# Interface changes in a minibinder against an actinomycete carrier domain

The target is a carrier domain-containing protein from Actinomycetes.

Target sequence, possibly a single domain: MTAQSTSTTDEVTAVVREFITRLSGRPGIEDDRPLISGGVLDSIAAVQMVDFVERTFHVEVTDEDLELVNFDSVRGLAALVARRVAAA

Starting binder sequence: HLTPEEQAAANEAERERLFNLYSKLIPFLLSIEKTLIEERYARNLATGEGGSAEDAEADFQRALAELDRKEPEGYELRDRIIERQVAESN

Predicted structure:
């Protein structure tokens, strides 16, 4: 059972990846692909990502979390989620 | 099974929630757009692809002026997004 604790980060990333795929309409987005700065999504998507994170994972995104790097890739958003879940 | 009255109350609560969320995050949206403008300026200076340094500066100042004009008027999209999300909840 302890092996599944390391897959929790993988599970968060998979959920985030599915959301980003749905939001962008683009399959196969690599986890480190720049989303907003790379033109895949517009700046409004950052608000949609905050809403998604708070509702899906039941955490609060704080003012300190509101930096573009945290919303500019699947990997970055998944790392934000993991930090907020661990802090809850 | 929500009654029509219960559904209307849920829709209003969701609308208010989304309005507060988008309103709180407008400064973050503007900071993102400013960061993208700044990154474009730095890239134009580094590569020369926007023309001369004077051309890059003019583009930068034009983009900043446009962003400043949008702040008080630029969030009509917020209201459209909220209406869509409430409709999807029905």
């Amino acid at each position: 059972m302890t092996a599944q604790s390391t897959s929790t980060t993988d599970e968060v990333t998979a959920v985030v990846r599915e959301f980003i795929t749905r939001l962008s309409g683009r399959p196969g987005i690599e986890d480190d692909r720049p989303l907003i700065s790379g033109g895949v999504l517009d700046s409004i998507a950052a608000v949609q990502m905050v809403d998604f994170v708070e509702r899906t994972f039941h955490v609060e995104v704080t003012d300190e979390d509101l930096e573009l790097v945290n919303f500019d890739s699947v990997r970055g958003l998944a790392a934000l989620v993991a930090r907020r879940v661990a802090a809850a | 099974h929500l009654t029509p009255e219960e559904q209307a109350a849920a829709n209003e609560a969701e609308r208010e929630r989304l309005f507060n969320l988008y309103s709180k995050l407008i400064p973050f949206l503007l900071s993102i757009e400013k960061t993208l403008i700044e990154e474009r300026y730095a890239r134009n200076l580094a590569t020369g692809e926007g023309g001369s340094a004077e051309d890059a500066e003019a583009d930068f100042q034009r983009a900043l002026a446009e962003l400043d004009r949008k702040e008080p008027e630029g969030y009509e999209l917020r209201d459209r997004i909220i209406e869509r999300q409430v409709a999807e909840s029905n």

All structures and binding changes described here are computational predictions, not experimental observations.

## Along the first binder helix

The first candidate is E14R+E39D+R84A. Binder Glu14 forms a salt bridge with target Arg55, while Glu39 and Arg84 only graze target Ser37 and Gln48. Carrying these changes, the binder is predicted to bind like the starting sequence, which remains the working design. Arg14 now sets a positive charge beside target Arg55, so the original bridge probably contributes little.

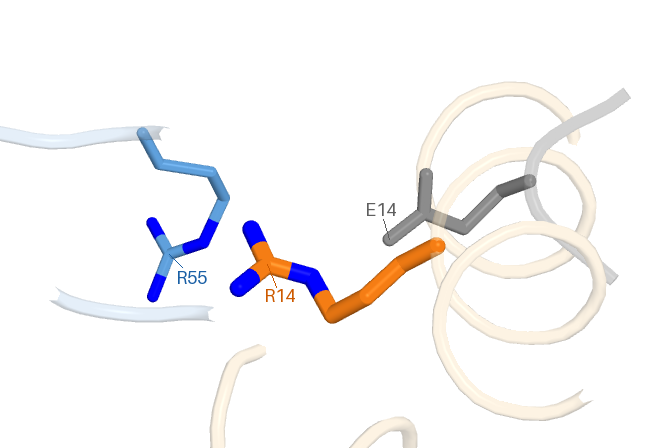
E14R beside target Arg55, with the old side chain gray, the new one orange and the target blue. Each close-up shows one of several predicted models, with close polar atoms joined by dashes; the description keeps to bonds found in a majority of the models.

E14R+L21A+I81E repeats that charge reversal and replaces Leu21, which rests against target Val47 and Asp51, and Ile81, which meets target Ile44. In the model, the combination seems to hurt binding severely. None of the new residues holds a contact, and binder Arg17 loses its bridge to target Asp51. Uncovering the target's hydrophobic side chains is a likely cost.

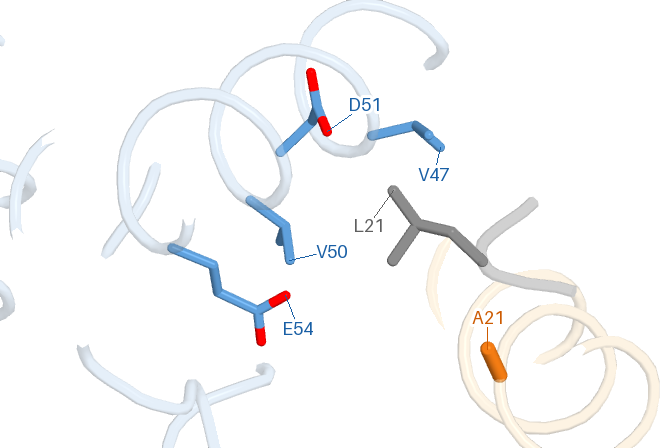
L21A with target Val47, Val50, Asp51 and Glu54.

E33H+L36N+R84Y alters Glu33, hydrogen-bonded to target Ser43, Leu36, lying against target Ser37, and the peripheral Arg84. This variant shows much poorer predicted binding. His33 only brushes the serine, the other two make no lasting contact, and binder Thr35 leaves target Leu68. This end of the helix apparently loosens, though no single change can be blamed.

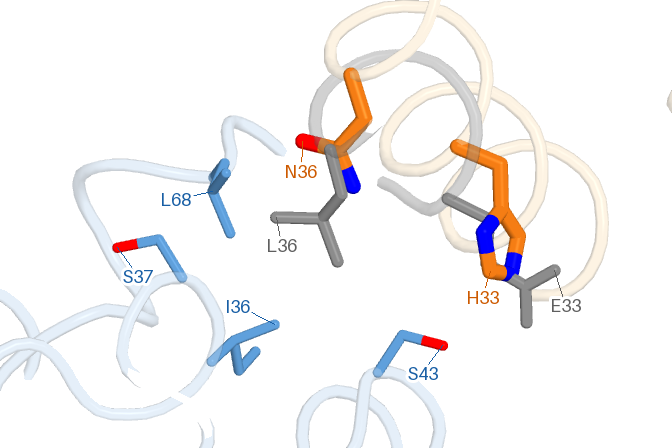
L36N and E33H with target Ile36, Ser37, Ser43 and Leu68.

## The hydrophobic center

In L29I+G74L, the original Leu29 touches target Ser43 and Ile44, while Gly74, on the second helix, has no steady partner. With this pair, the binder is predicted to bind better, and it becomes the working design. Ile29 additionally reaches target Val47, and Leu74 covers target Ile44. Greater burial of nonpolar surface, by either change or both, plausibly explains the gain.

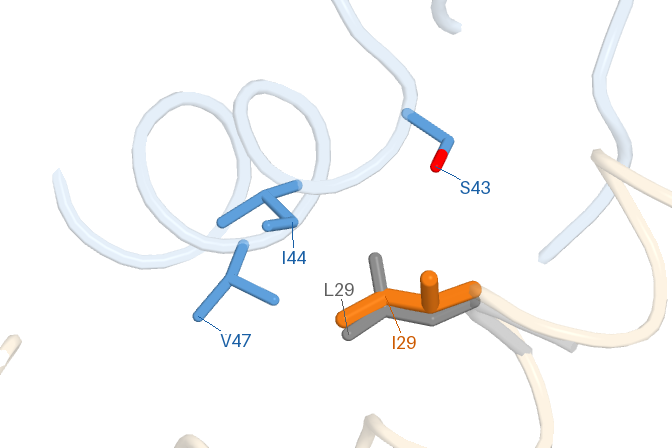
L29I with target Ser43, Ile44 and Val47.

L21K+F28L+I32V replaces Leu21 (against target Val47 and Asp51), Phe28 (against target Ala46, Leu66, Glu67 and Phe71) and Ile32 (against target Ile36, Ser43 and Leu68). The set seems not to matter for computed binding and is dropped. In a shifted pose, Leu28 retains only target Glu67, but Lys21 pairs with target Glu54 and bonds to the backbone of target Val61. New polar contacts may offset the lost packing.

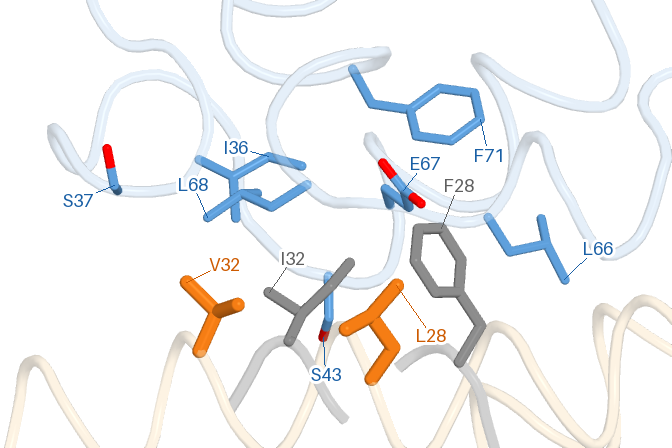
F28L and I32V amid target Ile36, Ser43, Leu66, Glu67, Leu68 and Phe71.

Y22I+I29W changes two residues that both touch target Val47. The variant shows far poorer modelled binding. Ile22 loses contact, while Trp29 keeps its predecessor's partners and hydrogen-bonds to target Ser43. Binder Glu14 and Arg17 lose their salt bridges, suggesting that the bulky indole, the missing tyrosine, or both disturb how the helix sits.

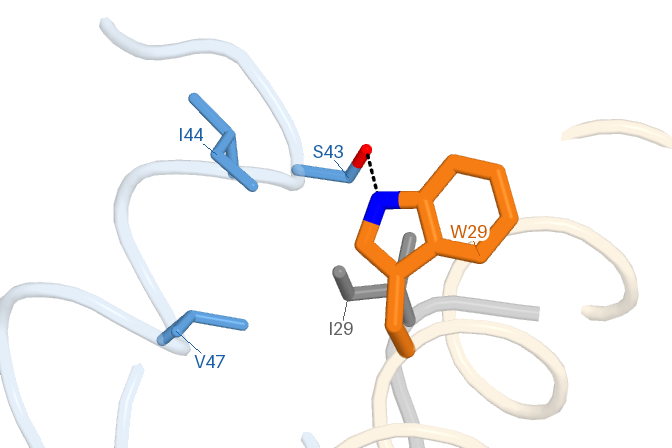
I29W with target Ser43, Ile44 and Val47.

## The charged patch around target Asp51

R17Y+F28V+E33T replaces Arg17, bridged to target Asp51, along with Phe28 beside target Leu66 and Glu33 at target Ser43. So changed, the binder is expected to bind far worse than the working design. No reliable pose emerges, so contacts cannot explain the loss.

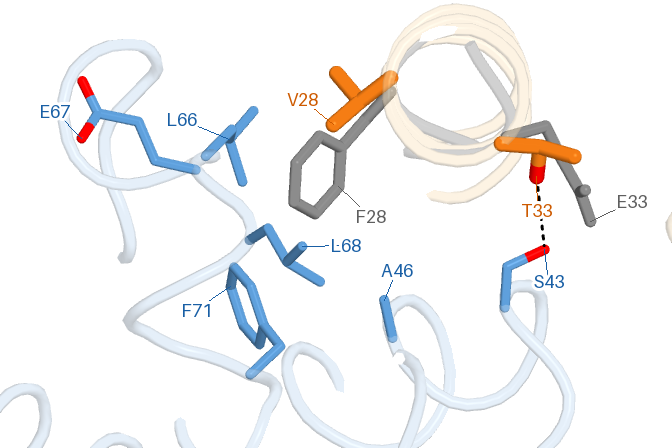
F28V and E33T with target Ser43, Ala46, Leu66 and Phe71.

R17K alters only the arginine, which both pairs with target Asp51 and lies against target Arg55. The change seems to hurt predicted binding. Lys17 keeps neither interaction, yet remains near the like-charged Arg55. Positive charge alone appears insufficient, perhaps because lysine lacks arginine's reach and flat guanidinium group.

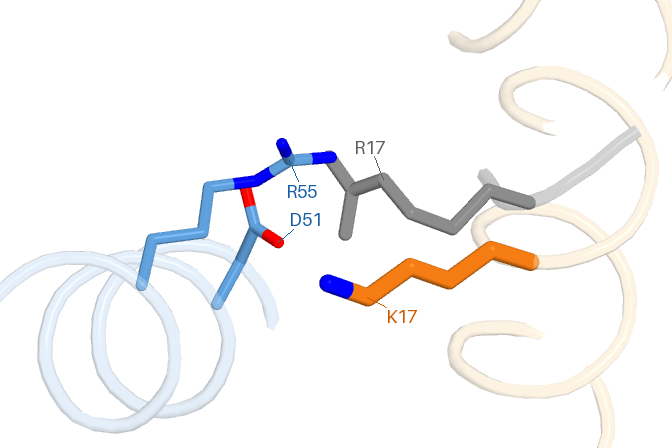
R17K with target Asp51 and Arg55.

R17V+L18F+F28I replaces the same arginine, Leu18, which skims target Asp51, and the well-packed Phe28. This variant shows poorer computed binding. The pose moves, Val17 has no partner, and Phe18 and Ile28 only graze target Glu54 and Leu66. Losing the bridge and the aromatic packing together probably outweighs the contacts gained nearby.

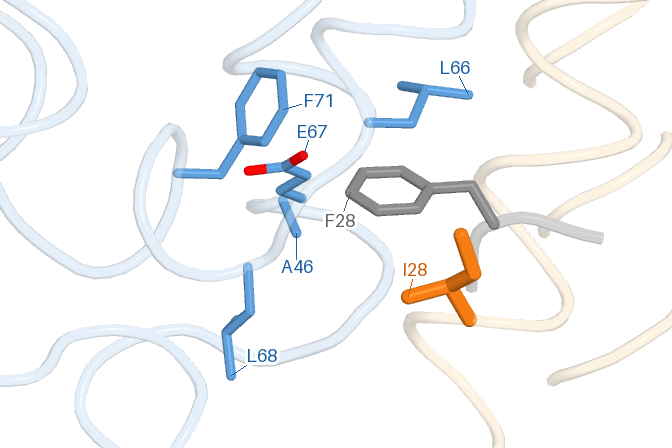
F28I with target Ala46, Leu66, Glu67 and Phe71.

R17D reverses the charge facing target Asp51. Carrying it, the binder is predicted to bind worse. Asp17 makes no lasting contact, even with target Arg55, presumably because it is too short and is disfavored by the nearby acid. Arg17 stays in the working design.

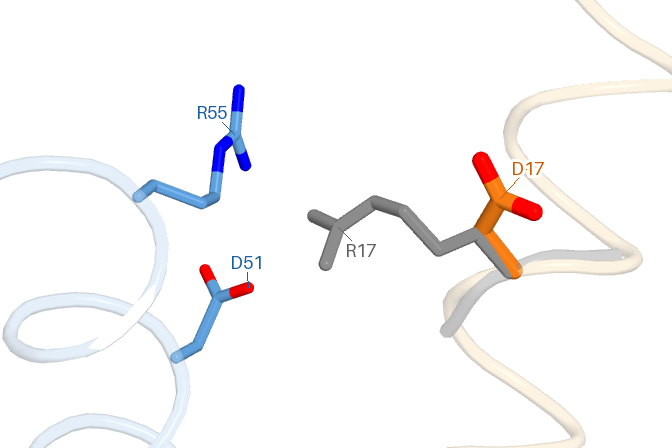
R17D with target Asp51 and Arg55.

Q85R changes a second-helix glutamine that scarcely reaches target Gln48. It seems to help modelled binding and is carried forward. Arg85 bridges target Asp51 and Glu54 and lies against target Arg55. As the pose shifts, binder Arg17 trades target Asp51 for Glu54 and Glu60. The gain likely comes from both helices now engaging this acidic patch.

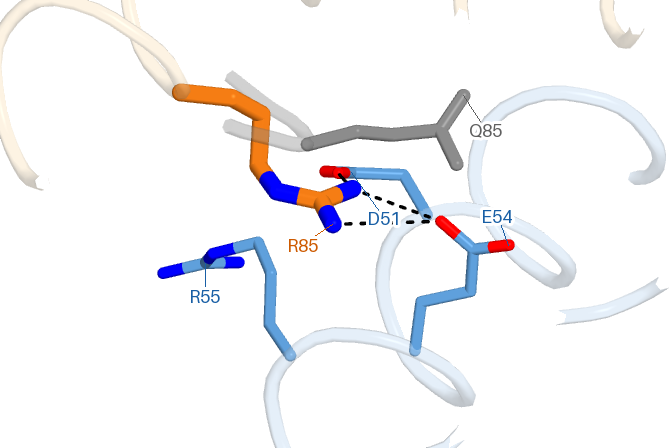
Q85R, with the old binder laid onto the new pose, beside target Asp51, Glu54 and Arg55.

## The target loops

L25V+I32R+L36K replaces Leu25 (against target Val47 and Val50), Ile32 (against target Leu68) and Leu36 (against target Ser37). The variant shows essentially unchanged predicted binding and is not kept. Val25 touches target Val50 and Leu66, Arg32 and Lys36 preserve the earlier packing, and Lys36 bonds to the backbone of target Ile36. Their long aliphatic stems may substitute for hydrophobic side chains.

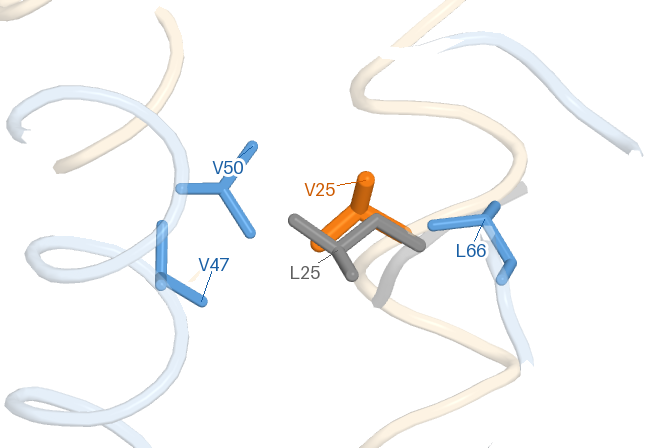
L25V with target Val47, Val50 and Leu66.

F28L removes a ring that now contacts target Leu66, Glu67 and Phe71. With leucine there, the binder is expected to bind like the working design, which stands. Leu28 keeps only target Leu66, but binder Leu21 and Leu25 also close on that residue, possibly compensating.

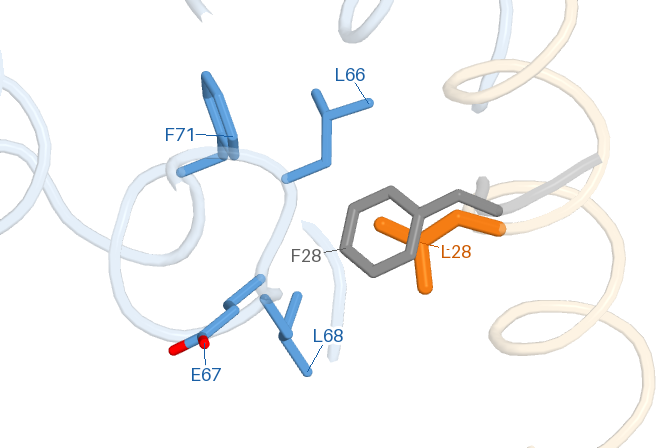
F28L with target Leu66, Glu67, Leu68 and Phe71.

F28Y+I29L+E33Y alters the same ring, Ile29 (against target Ser43, Ala46 and Val47) and Glu33 (hydrogen-bonded to target Ser43). Together they seem to help computed binding, and all three enter the working design. Tyr28 bonds to the backbone of target Leu68, and Leu29 touches only target Ala46. Tyr33 spreads across target Ile36, Leu41, Asp42 and Ser43, bonding to the backbones of Leu41 and Asp42. Tyrosine may suit these loops by combining a ring for packing with a hydroxyl for exposed peptide groups, although the contributions are not separated.

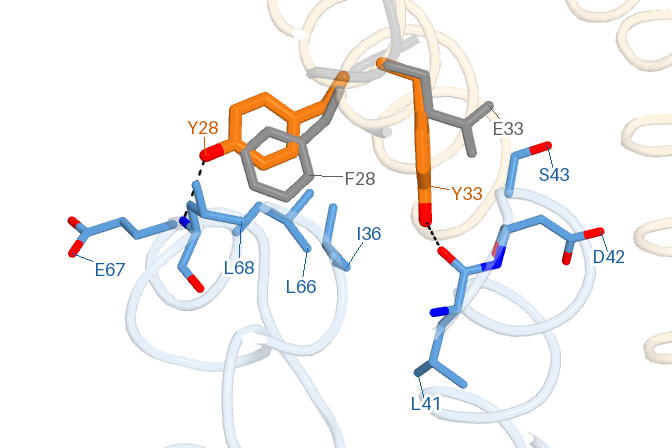
E33Y and F28Y with target Ile36, Leu41, Asp42, Ser43, Leu66, Glu67 and Leu68.

L21F+L36N replaces Leu21, now against target Val61, and Leu36, against target Ile36 and Ser37. The variant shows similar predicted binding and is set aside. Phe21 adds target Val50, Thr62 and Leu66, while Asn36 bonds to the backbone of target Ile36. The extra contacts bring no evident gain, so the changes may be neutral or may cancel.

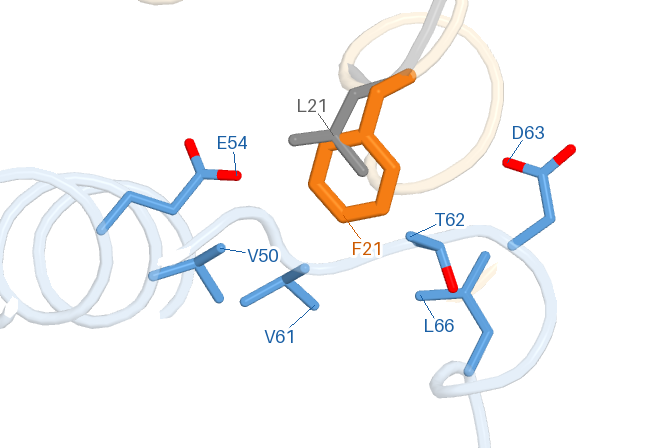
L21F with target Val50, Val61, Thr62 and Leu66.

K24A+E88Q replaces Lys24, salt-bridged to target Asp63, and Glu88, which brushes target Arg55. The pair seems not to matter for modelled binding and is not retained. Ala24 makes only glancing contacts and Gln88 none, suggesting that this bridge is dispensable.

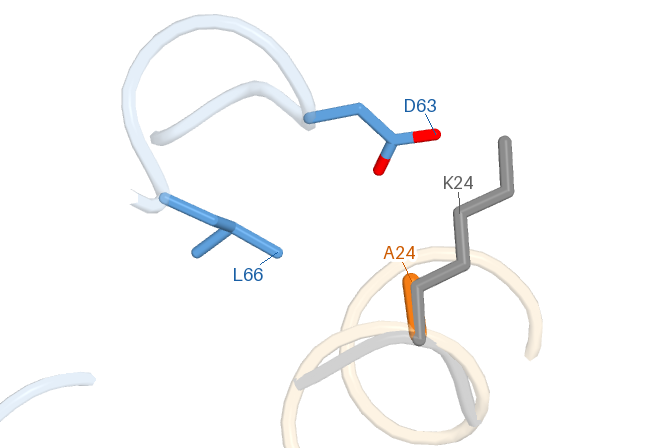
K24A with target Asp63 and Leu66.

Y28I removes the tyrosine that lies against target Leu66 and Glu67 and bonds to target Leu68. Carrying isoleucine, the binder is predicted to bind like the working design, which keeps Tyr28. Ile28 touches only target Leu66, so neither ring nor hydroxyl appears essential here.

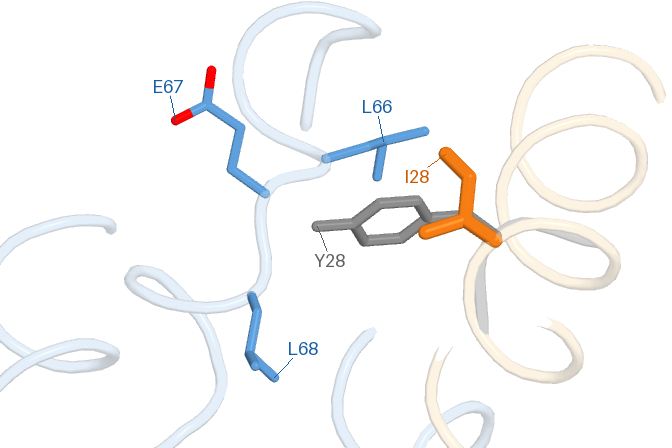
Y28I with target Leu66, Glu67 and Leu68.

L18P+Y33M+L36I changes Leu18, which grazes target Glu54, Tyr33, seated on the target loop around Leu41, and Leu36, against target Ile36 and Ser37. The variant shows poorer predicted binding. Met33 only skims target Ile36 and Ser43, binder Ile36 keeps target Ser37, and Pro18 has no partner. Losing the tyrosine's contacts is a plausible cause, but proline may also distort the helix.

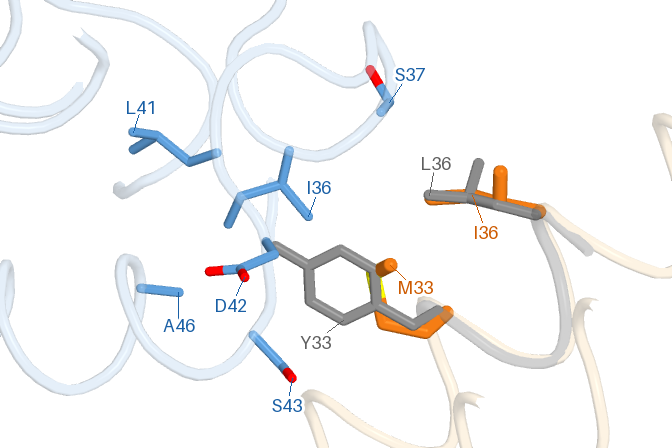
Y33M and L36I with target Ile36, Ser37, Leu41, Asp42 and Ser43.

## The whole interface

The best design carries F28Y+E33Y+G74L+Q85R, position 29 having returned to leucine. It is predicted to bind far better than the start, with a confidently modelled interface.

Final sequence: HLTPEEQAAANEAERERLFNLYSKLIPYLLSIYKTLIEERYARNLATGEGGSAEDAEADFQRALAELDRKEPELYELRDRIIERRVAESN

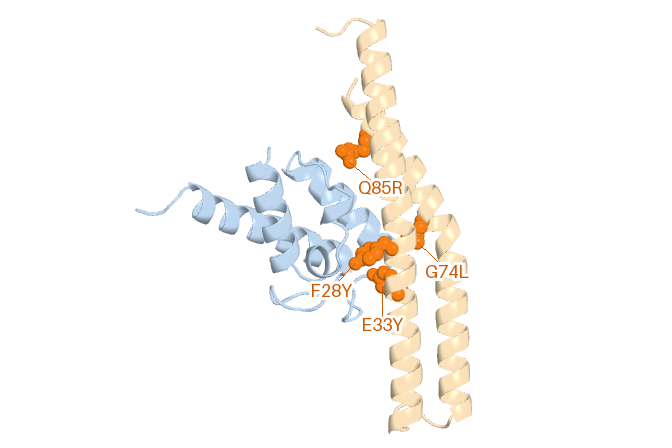
The final complex, with the target pale blue, the binder pale orange and side chains that differ from the start as orange spheres.

The predictions favor arginines at binder positions 17 and 85, facing target Asp51, Glu54 and Glu60. They also favor nonpolar cover for target Ile44, Ala46, Val47 and Val50, supplied by binder Tyr22, Leu25, Leu29, Leu74 and Leu77. At the target loop around Leu41 and Asp42, they point to a tyrosine at binder position 33 that both packs and bonds to backbone, though that change is never tested alone.

Binder positions 14, 24, 28, 32 and 36 appear more permissive, and position 21 accepts long or bulky side chains that maintain contact. The predictions disfavor replacing Arg17, even with lysine. Less certainly, since the evidence comes from combined changes, they disfavor stripping the packing at positions 21, 22 and 81, tryptophan at 29, histidine, threonine or methionine at 33, and proline within the first helix.